# Editing a minibinder against bacterioferritin

The target is bacterioferritin from a Marinimicrobia bacterium.

Target sequence: MKLQNKKILNILNNALEIELAGVVKYTHYAFMVQGPYRLTIVEWLRGQAKESLLHAETVGEHITSLGEHPSLKISDLLETHKHSTEDILIECLDHERAAIKAYYLLLKHVEGKSIMLEEFARNQIAAEEMHEAEIKKMLRDNF

Starting binder: GKKMTERQIHNRGLREALRQEISNLEQAKKDNEGGDPEYDASLDRDLAEARAELKQLEEEAAKQ

Modelled complex:
Amino acid sequence: MKLQNKKILNILNNALEIELAGVVKYTHYAFMVQGPYRLTIVEWLRGQAKESLLHAETVGEHITSLGEHPSLKISDLLETHKHSTEDILIECLDHERAAIKAYYLLLKHVEGKSIMLEEFARNQIAAEEMHEAEIKKMLRDNF
Amino acid sequence: GKKMTERQIHNRGLREALRQEISNLEQAKKDNEGGDPEYDASLDRDLAEARAELKQLEEEAAKQ
Repeated sequence: MKLQNKKILNILNNALEIELAGVVKYTHYAFMVQGPYRLTIVEWLRGQAKESLLHAETVGEHITSLGEHPSLKISDLLETHKHSTEDILIECLDHERAAIKAYYLLLKHVEGKSIMLEEFARNQIAAEEMHEAEIKKMLRDNF
Repeated sequence: GKKMTERQIHNRGLREALRQEISNLEQAKKDNEGGDPEYDASLDRDLAEARAELKQLEEEAAKQ
């Protein structure tokens, strides 16, 4: 396997592991959030868990389309026992930024080589930046 | 009690993203043990870059 294809596979598997961790993380956060806006925030968090699974499925299909093996691992999960909306949203922001970094690395390595993967990376970056913007708006009201 | 600034929250996210990248690269080196030396060298360069960037952000955080 060429050096560049090994790097692309590693980046795709990293993105897959992050997205699968997102399913677990967002599901967990929905159990943990407390406070006056719980119902609305839980609805958002559960939506993010579902979206993360859809993203994981898409990344996995790209890996198998390359004839390669998708990772069975998930990214590290940190148990913090946090219940405040602010703390949970900061953890969500950390997760979204890890995903953004992974997709930027993908874009760097596929630009000019695969229109399909370029468009995928750009679409993922745009989606994750929208999530980041939503979290930042929620954090600005100092819970 | 003073809340975290937007810059502190942003830089926390960058540090966490770098830690995950470093972990991924370390695992890739382990998986490539005894394998393609060009790929191994590439992983070393990527690790050095990510580790240097994380160190810079950690030093920045310590000043706050």

No experiment stands behind these structures or binding outcomes; all are computed predictions.

## H10S and G13W

Tighter or looser binding after the binder edits H10S and G13W?

Prediction: Far looser, so the starting design remains the current lead. In the binder's first helix, H10 rests against target R97 and hydrogen-bonds to it, while G13 just brushes target D94 and R97. The variant cannot be placed reliably on the target. Serine may be too short to replace histidine, or tryptophan too bulky to fit where glycine sits; the pair does not separate these possibilities.

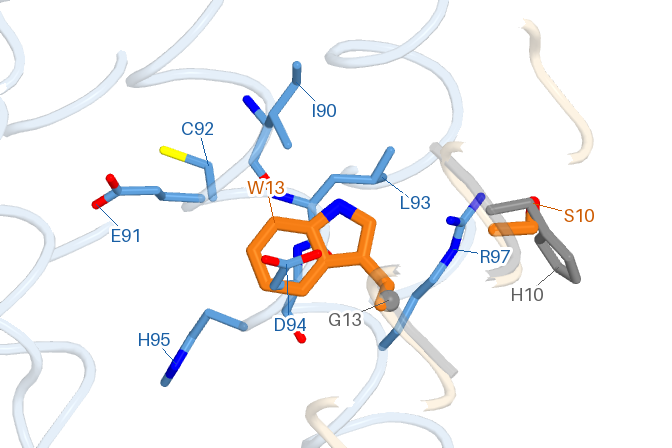
H10S and G13W laid onto the earlier pose near target D94 and R97, with old side chains gray, new ones orange and target residues blue. In every panel, a dashed line is a polar contact in that particular model; the text counts only contacts that most of the models share.

## I9L

Is the I9L variant a weaker or stronger partner for the target?

Prediction: Apparently neither, and I9 stays. This first-helix residue lies against target I90, L93 and L139. Leucine keeps I90 and L93 but loses L139, suggesting that this nonpolar patch accepts either shape.

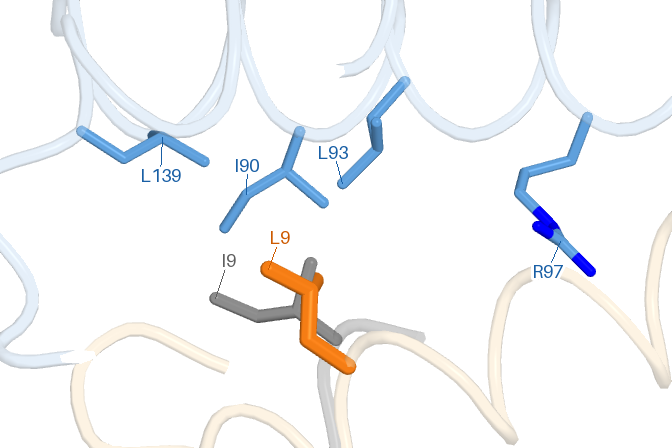
I9L beside target I90, L93, R97 and L139.

## R12A

Does binding get worse or better with R12A?

Prediction: Much worse, most likely, so R12 stays. From the first helix, arginine leans on target I90 and forms a salt bridge with target D94. With alanine, no dependable binding arrangement emerges, probably because a methyl group supplies neither the reach nor the charge.

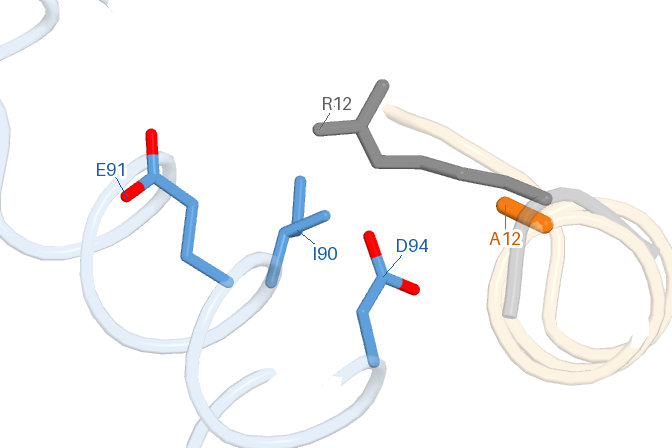
R12A beside target I90, E91 and D94.

## Y39D and S42Q

Were the binder to carry Y39D and S42Q, how would it fare?

Prediction: Likely far worse than the current lead, and both are dropped. On the second helix, Y39 covers target L3 and K6, and S42 hydrogen-bonds to target K7. The variant's position on the target is uncertain. Losing the aromatic surface, lengthening the small serine, or both could be responsible.

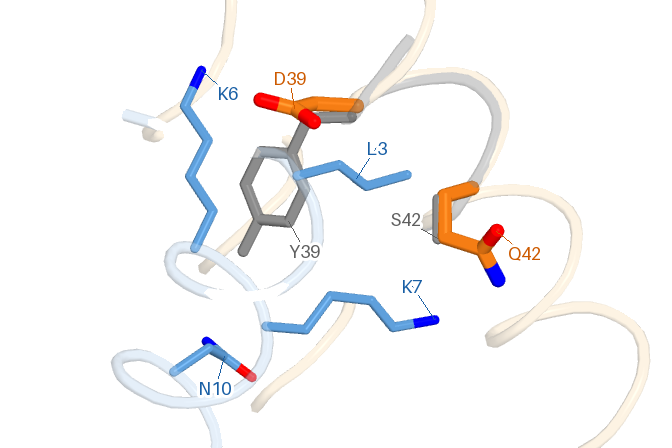
Y39D and S42Q laid onto the earlier pose near target L3, K6, K7 and N10.

## S23A

Would S23A be preferred over the current lead for engaging the target?

Prediction: No; they bind about equally, and S23 stays. Neither side chain at this first-helix position holds a lasting target contact. Elsewhere, binder I9 loses target L93 and binder A17 loses target A98, apparently at little cost.

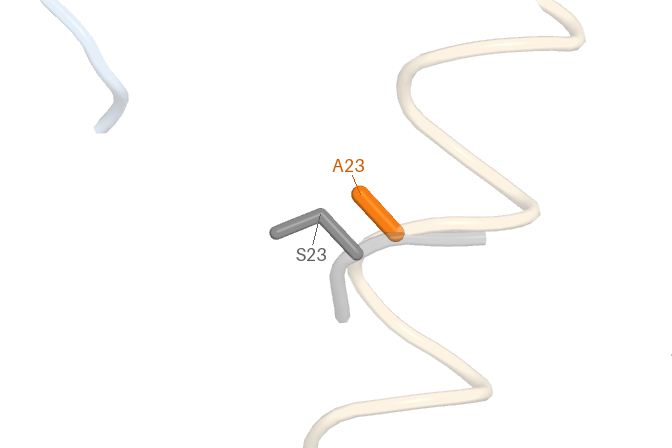
S23A, with no target residue near enough to draw.

## E16D and D31E

Is it true that E16D with D31E would leave binding unaffected?

Prediction: No, binding would drop sharply, and neither edit is kept. Both sit in the first helix, where E16 lies against target D94 and D31 has no regular partner. The variant yields no trustworthy complex, although both edits preserve charge. Aspartate might hold its negative charge awkwardly near target D94, but neither edit is tested alone.

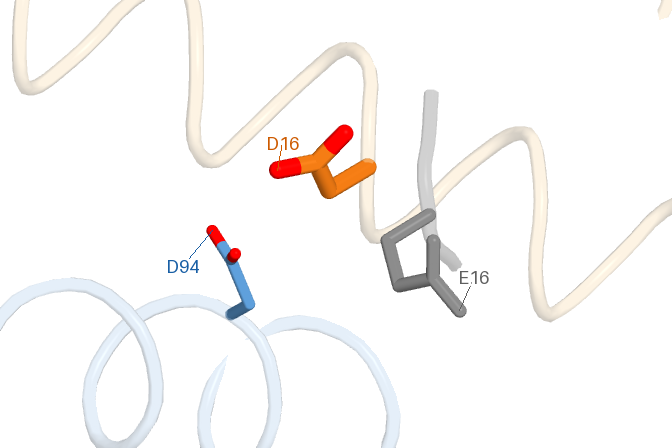
E16D beside target D94.

## Y39L

Tighter or looser binding after Y39L?

Prediction: Far looser, so Y39 stays. Tyrosine lies against target L3 and K6, whereas the leucine variant has no convincing placement. Hydrophobicity alone seems insufficient: a broad, flat ring may better cover the target's leucine and the carbon stem of its lysine.

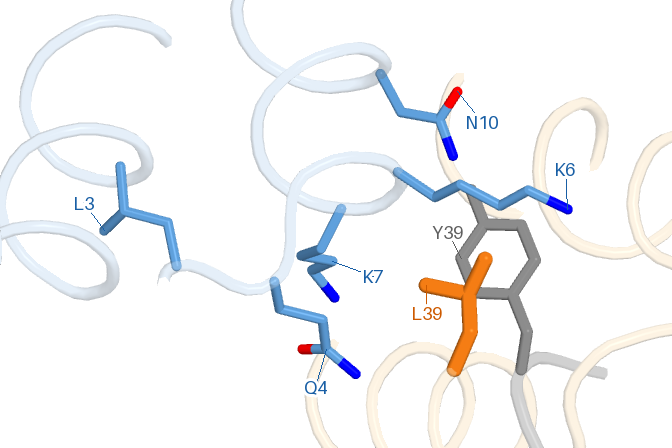
Y39L beside target L3, K6, K7 and N10.

## E21Q

Is the E21Q variant a weaker or stronger partner for the target?

Prediction: Stronger, it appears, and it becomes the current lead. In the first helix, E21 rests on target K101 and L105, forming a salt bridge with K101. Glutamine keeps L105 and instead hydrogen-bonds to the K101 backbone.

Elsewhere, binder A17 gains target R97, binder Y39 gains target K7, and binder D46 forms a salt bridge with target K108. Binder I9 loses target L93, and binder D36 loses its salt bridge to target K6. The benefit may come from this wider resettling as much as from the amide itself.

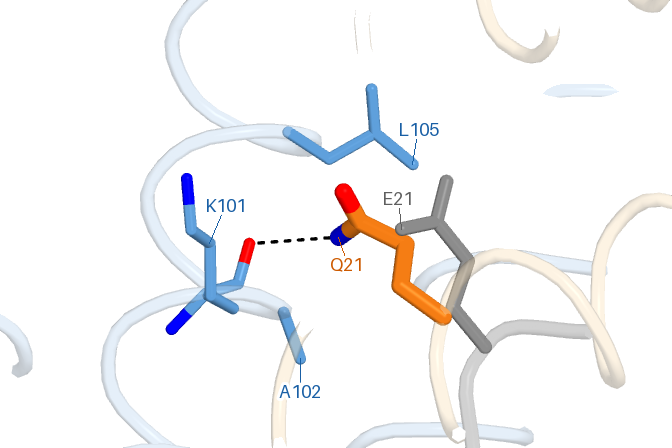
E21Q beside target K101, A102 and L105.

## R45E

Does binding get worse or better when R45E is added?

Prediction: Better, most likely, so the current lead now carries E21Q and R45E. R45, on the second helix, has no persistent target contact, while glutamate grazes target K108. Replacing a positive charge with a negative one near that lysine plausibly helps, even though binder S42 loses its hydrogen bond to target K7.

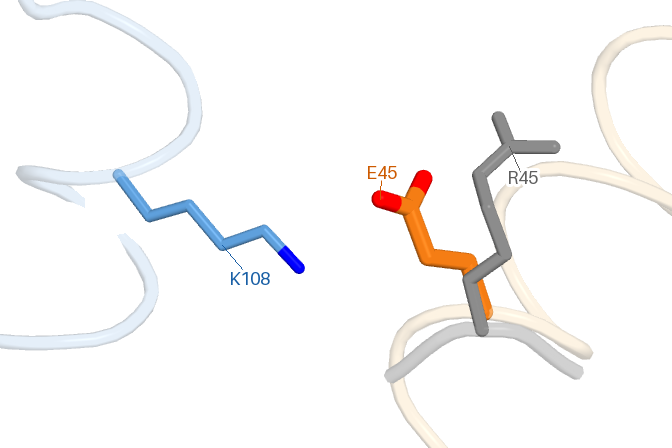
R45E beside target K108.

## Q21E

Were the binder to carry Q21E, restoring the original residue, how would it fare?

Prediction: Likely far worse than the current lead, which keeps Q21. Glutamate trades the hydrogen bond to the target K101 backbone for packing and a salt bridge with that lysine, and still meets target L105. Binder S42 and D46 regain bonds to target K7, but D46 loses target K108 and H109, and binder K3 loses its salt bridge to target E86. An added salt bridge need not help when other contacts shift with it.

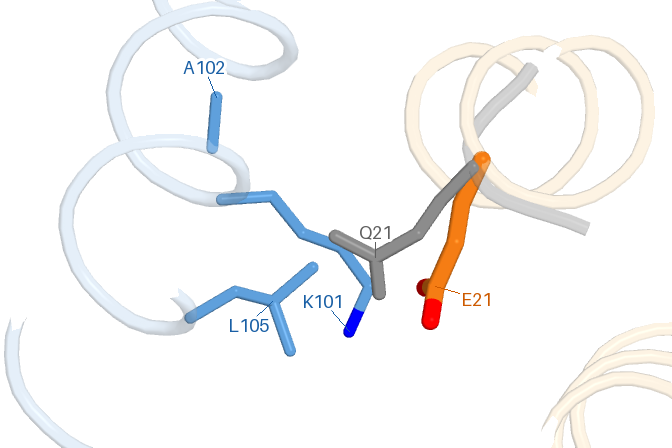
Q21E beside target K101, A102 and L105.

## Q20V

Would Q20V be preferred over the current lead?

Prediction: No; neither binds noticeably better, and Q20 stays. This first-helix glutamine skims target A98, while valine skims target I18. One marginal contact replaces another, and losing the salt bridge from binder K3 to target E86 seems to matter little.

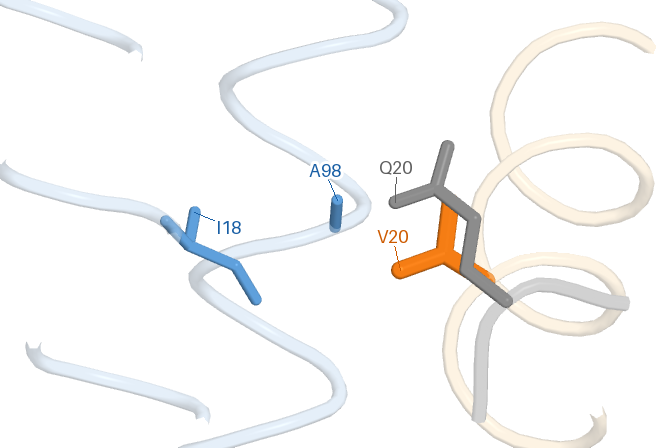
Q20V beside target I18 and A98.

## E16A and Q21E

Is it true that E16A with Q21E would leave binding unaffected?

Prediction: No, binding would rise, and this variant becomes the current lead, retaining R45E. E16 has no stable contact going in, whereas alanine settles against target D94. E21 again swaps the backbone hydrogen bond for packing and a salt bridge with target K101, keeping target L105. Binder R12 gains packing against target I90 and D94, and binder Q20 hydrogen-bonds to target N14. Binder H10 loses its hydrogen bonds to target R97, and binder K3 loses target E86.

This variant differs from the much poorer Q21E variant only by E16A, so alanine earns the credit in this setting. Removing a negative charge beside target D94 probably eases repulsion and lets the helix sit more snugly.

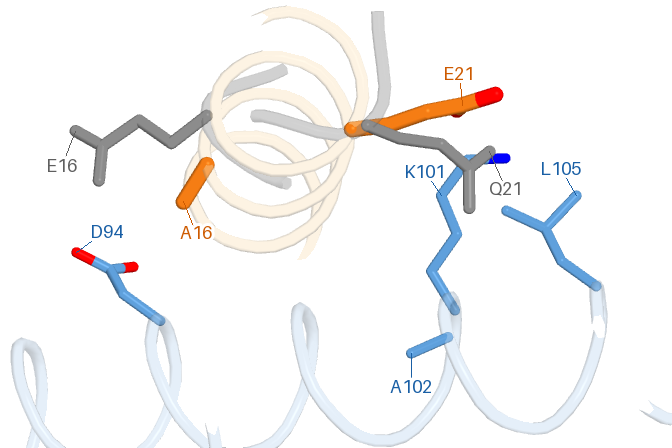
E16A and Q21E beside target D94, K101, A102 and L105.

## H10W and D36W

Tighter or looser binding after H10W and D36W?

Prediction: Far looser, and both are dropped. H10 now only brushes target R97 and K136; tryptophan presses against both and adds a backbone hydrogen bond with R97. In the binder's loop, D36 forms a salt bridge with target K6, whereas W36 spreads over target M1, K2, L3 and K6.

Meanwhile, binder R12 loses its packing against target D94, and binder Q20 its hydrogen bond to target N14. These losses and the missing salt bridge may outweigh the added surface, but neither edit can be blamed alone.

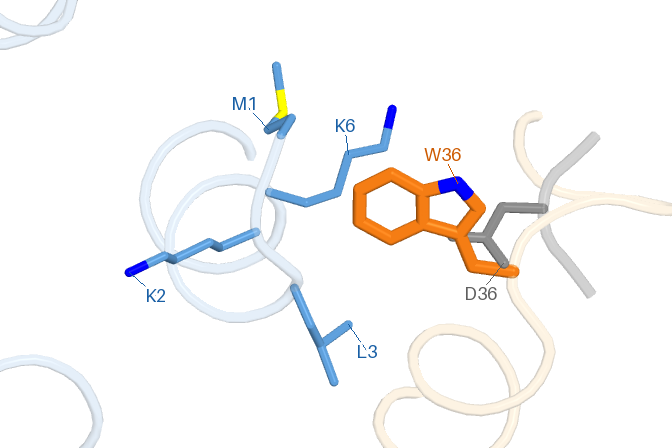
D36W beside target M1, K2, L3 and K6.

## S42K

Is the S42K variant a weaker or stronger partner for the target?

Prediction: Much weaker, it appears, so S42 stays. In the current lead, serine nestles against target L3 and hydrogen-bonds to target K7. Lysine leaves the binder without a reliable fit, perhaps through crowding and repulsion from target K7.

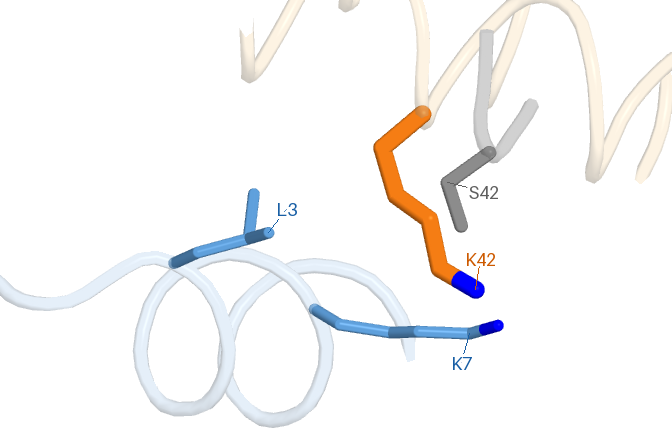
S42K beside target L3 and K7.

## Q56E

Does binding get worse or better with Q56E?

Prediction: Most likely neither, and Q56 stays. Neither residue at this second-helix position engages the target consistently, so the added charge presumably has little to act on.

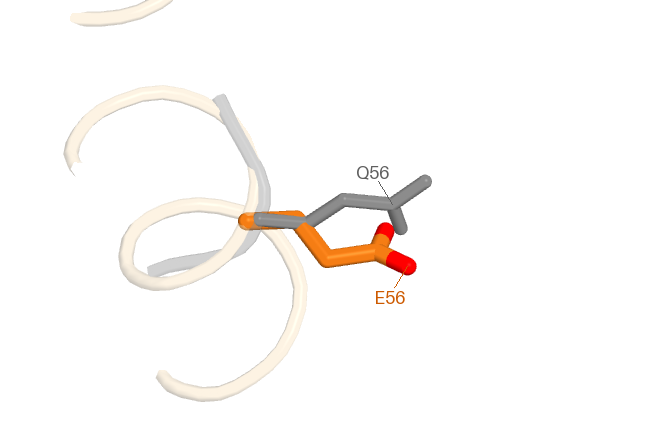
Q56E, with no target residue near enough to draw.

## G13Q and S42E

Were the binder to carry G13Q and S42E, how would it fare?

Prediction: Likely far worse than the current lead, and neither is kept. G13 lightly meets target D94 and R97, and S42 contacts target L3 and K7; the variant has no well-defined bound position. Glutamate should suit target K7 in charge, so excess size at either position is a plausible, unproven explanation.

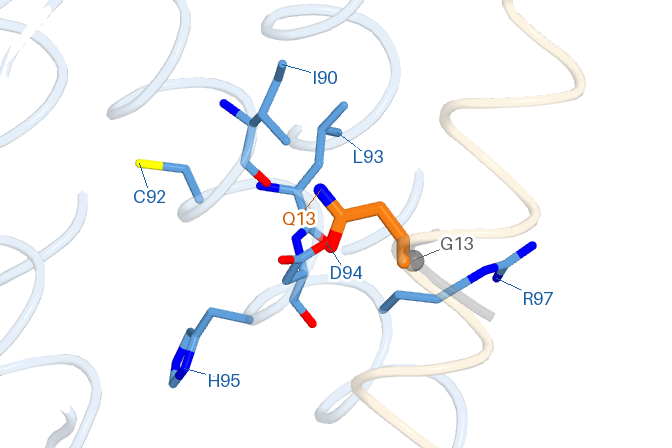
G13Q laid onto the earlier pose near target I90, L93, D94 and R97.

## What the predictions favor

The best design comes from the E16A and Q21E variant. With position 21 restored, it differs from the start only by E16A and R45E. It is predicted to bind far better than the start, with a confidently modelled interface.

Final binder: GKKMTERQIHNRGLRAALRQEISNLEQAKKDNEGGDPEYDASLDEDLAEARAELKQLEEEAAKQ

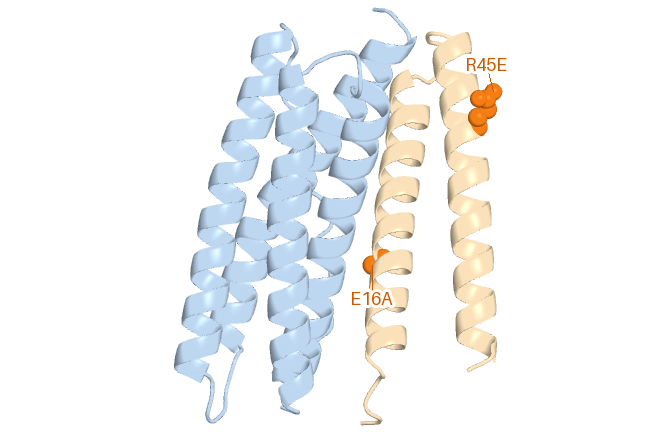
The whole final complex, with the target pale blue, the binder pale orange, and the E16A and R45E side chains as orange spheres.

On the binder's first helix, the predictions favor isoleucine or leucine at 9 against target I90, arginine at 12 pairing with target D94, and small, uncharged alanine at 16 beside that same aspartate. Position 21 meets target K101 and L105 and depends on context: glutamine is favored alongside binder E16, while glutamate works alongside A16, where glutamine is untested. The final model also pairs binder E6 with target R140, and hydrogen-bonds binder Q20 to target N14 and S75 and binder N24 to target N10.

Toward the target's lysine-rich surface, the predictions favor aromatic tyrosine at binder position 39, small polar serine at 42, and glutamate over arginine at 45, a comparison made only alongside Q21. Binder D36 and D46 supply salt bridges to target K6 and K7, respectively.

They disfavor trimming binder R12 to alanine, removing the Y39 ring, or putting lysine at 42. Larger residues at 13, other long residues at 42, aspartate at 16, and replacements of H10 or D36 also warrant caution, though that evidence comes only from paired edits.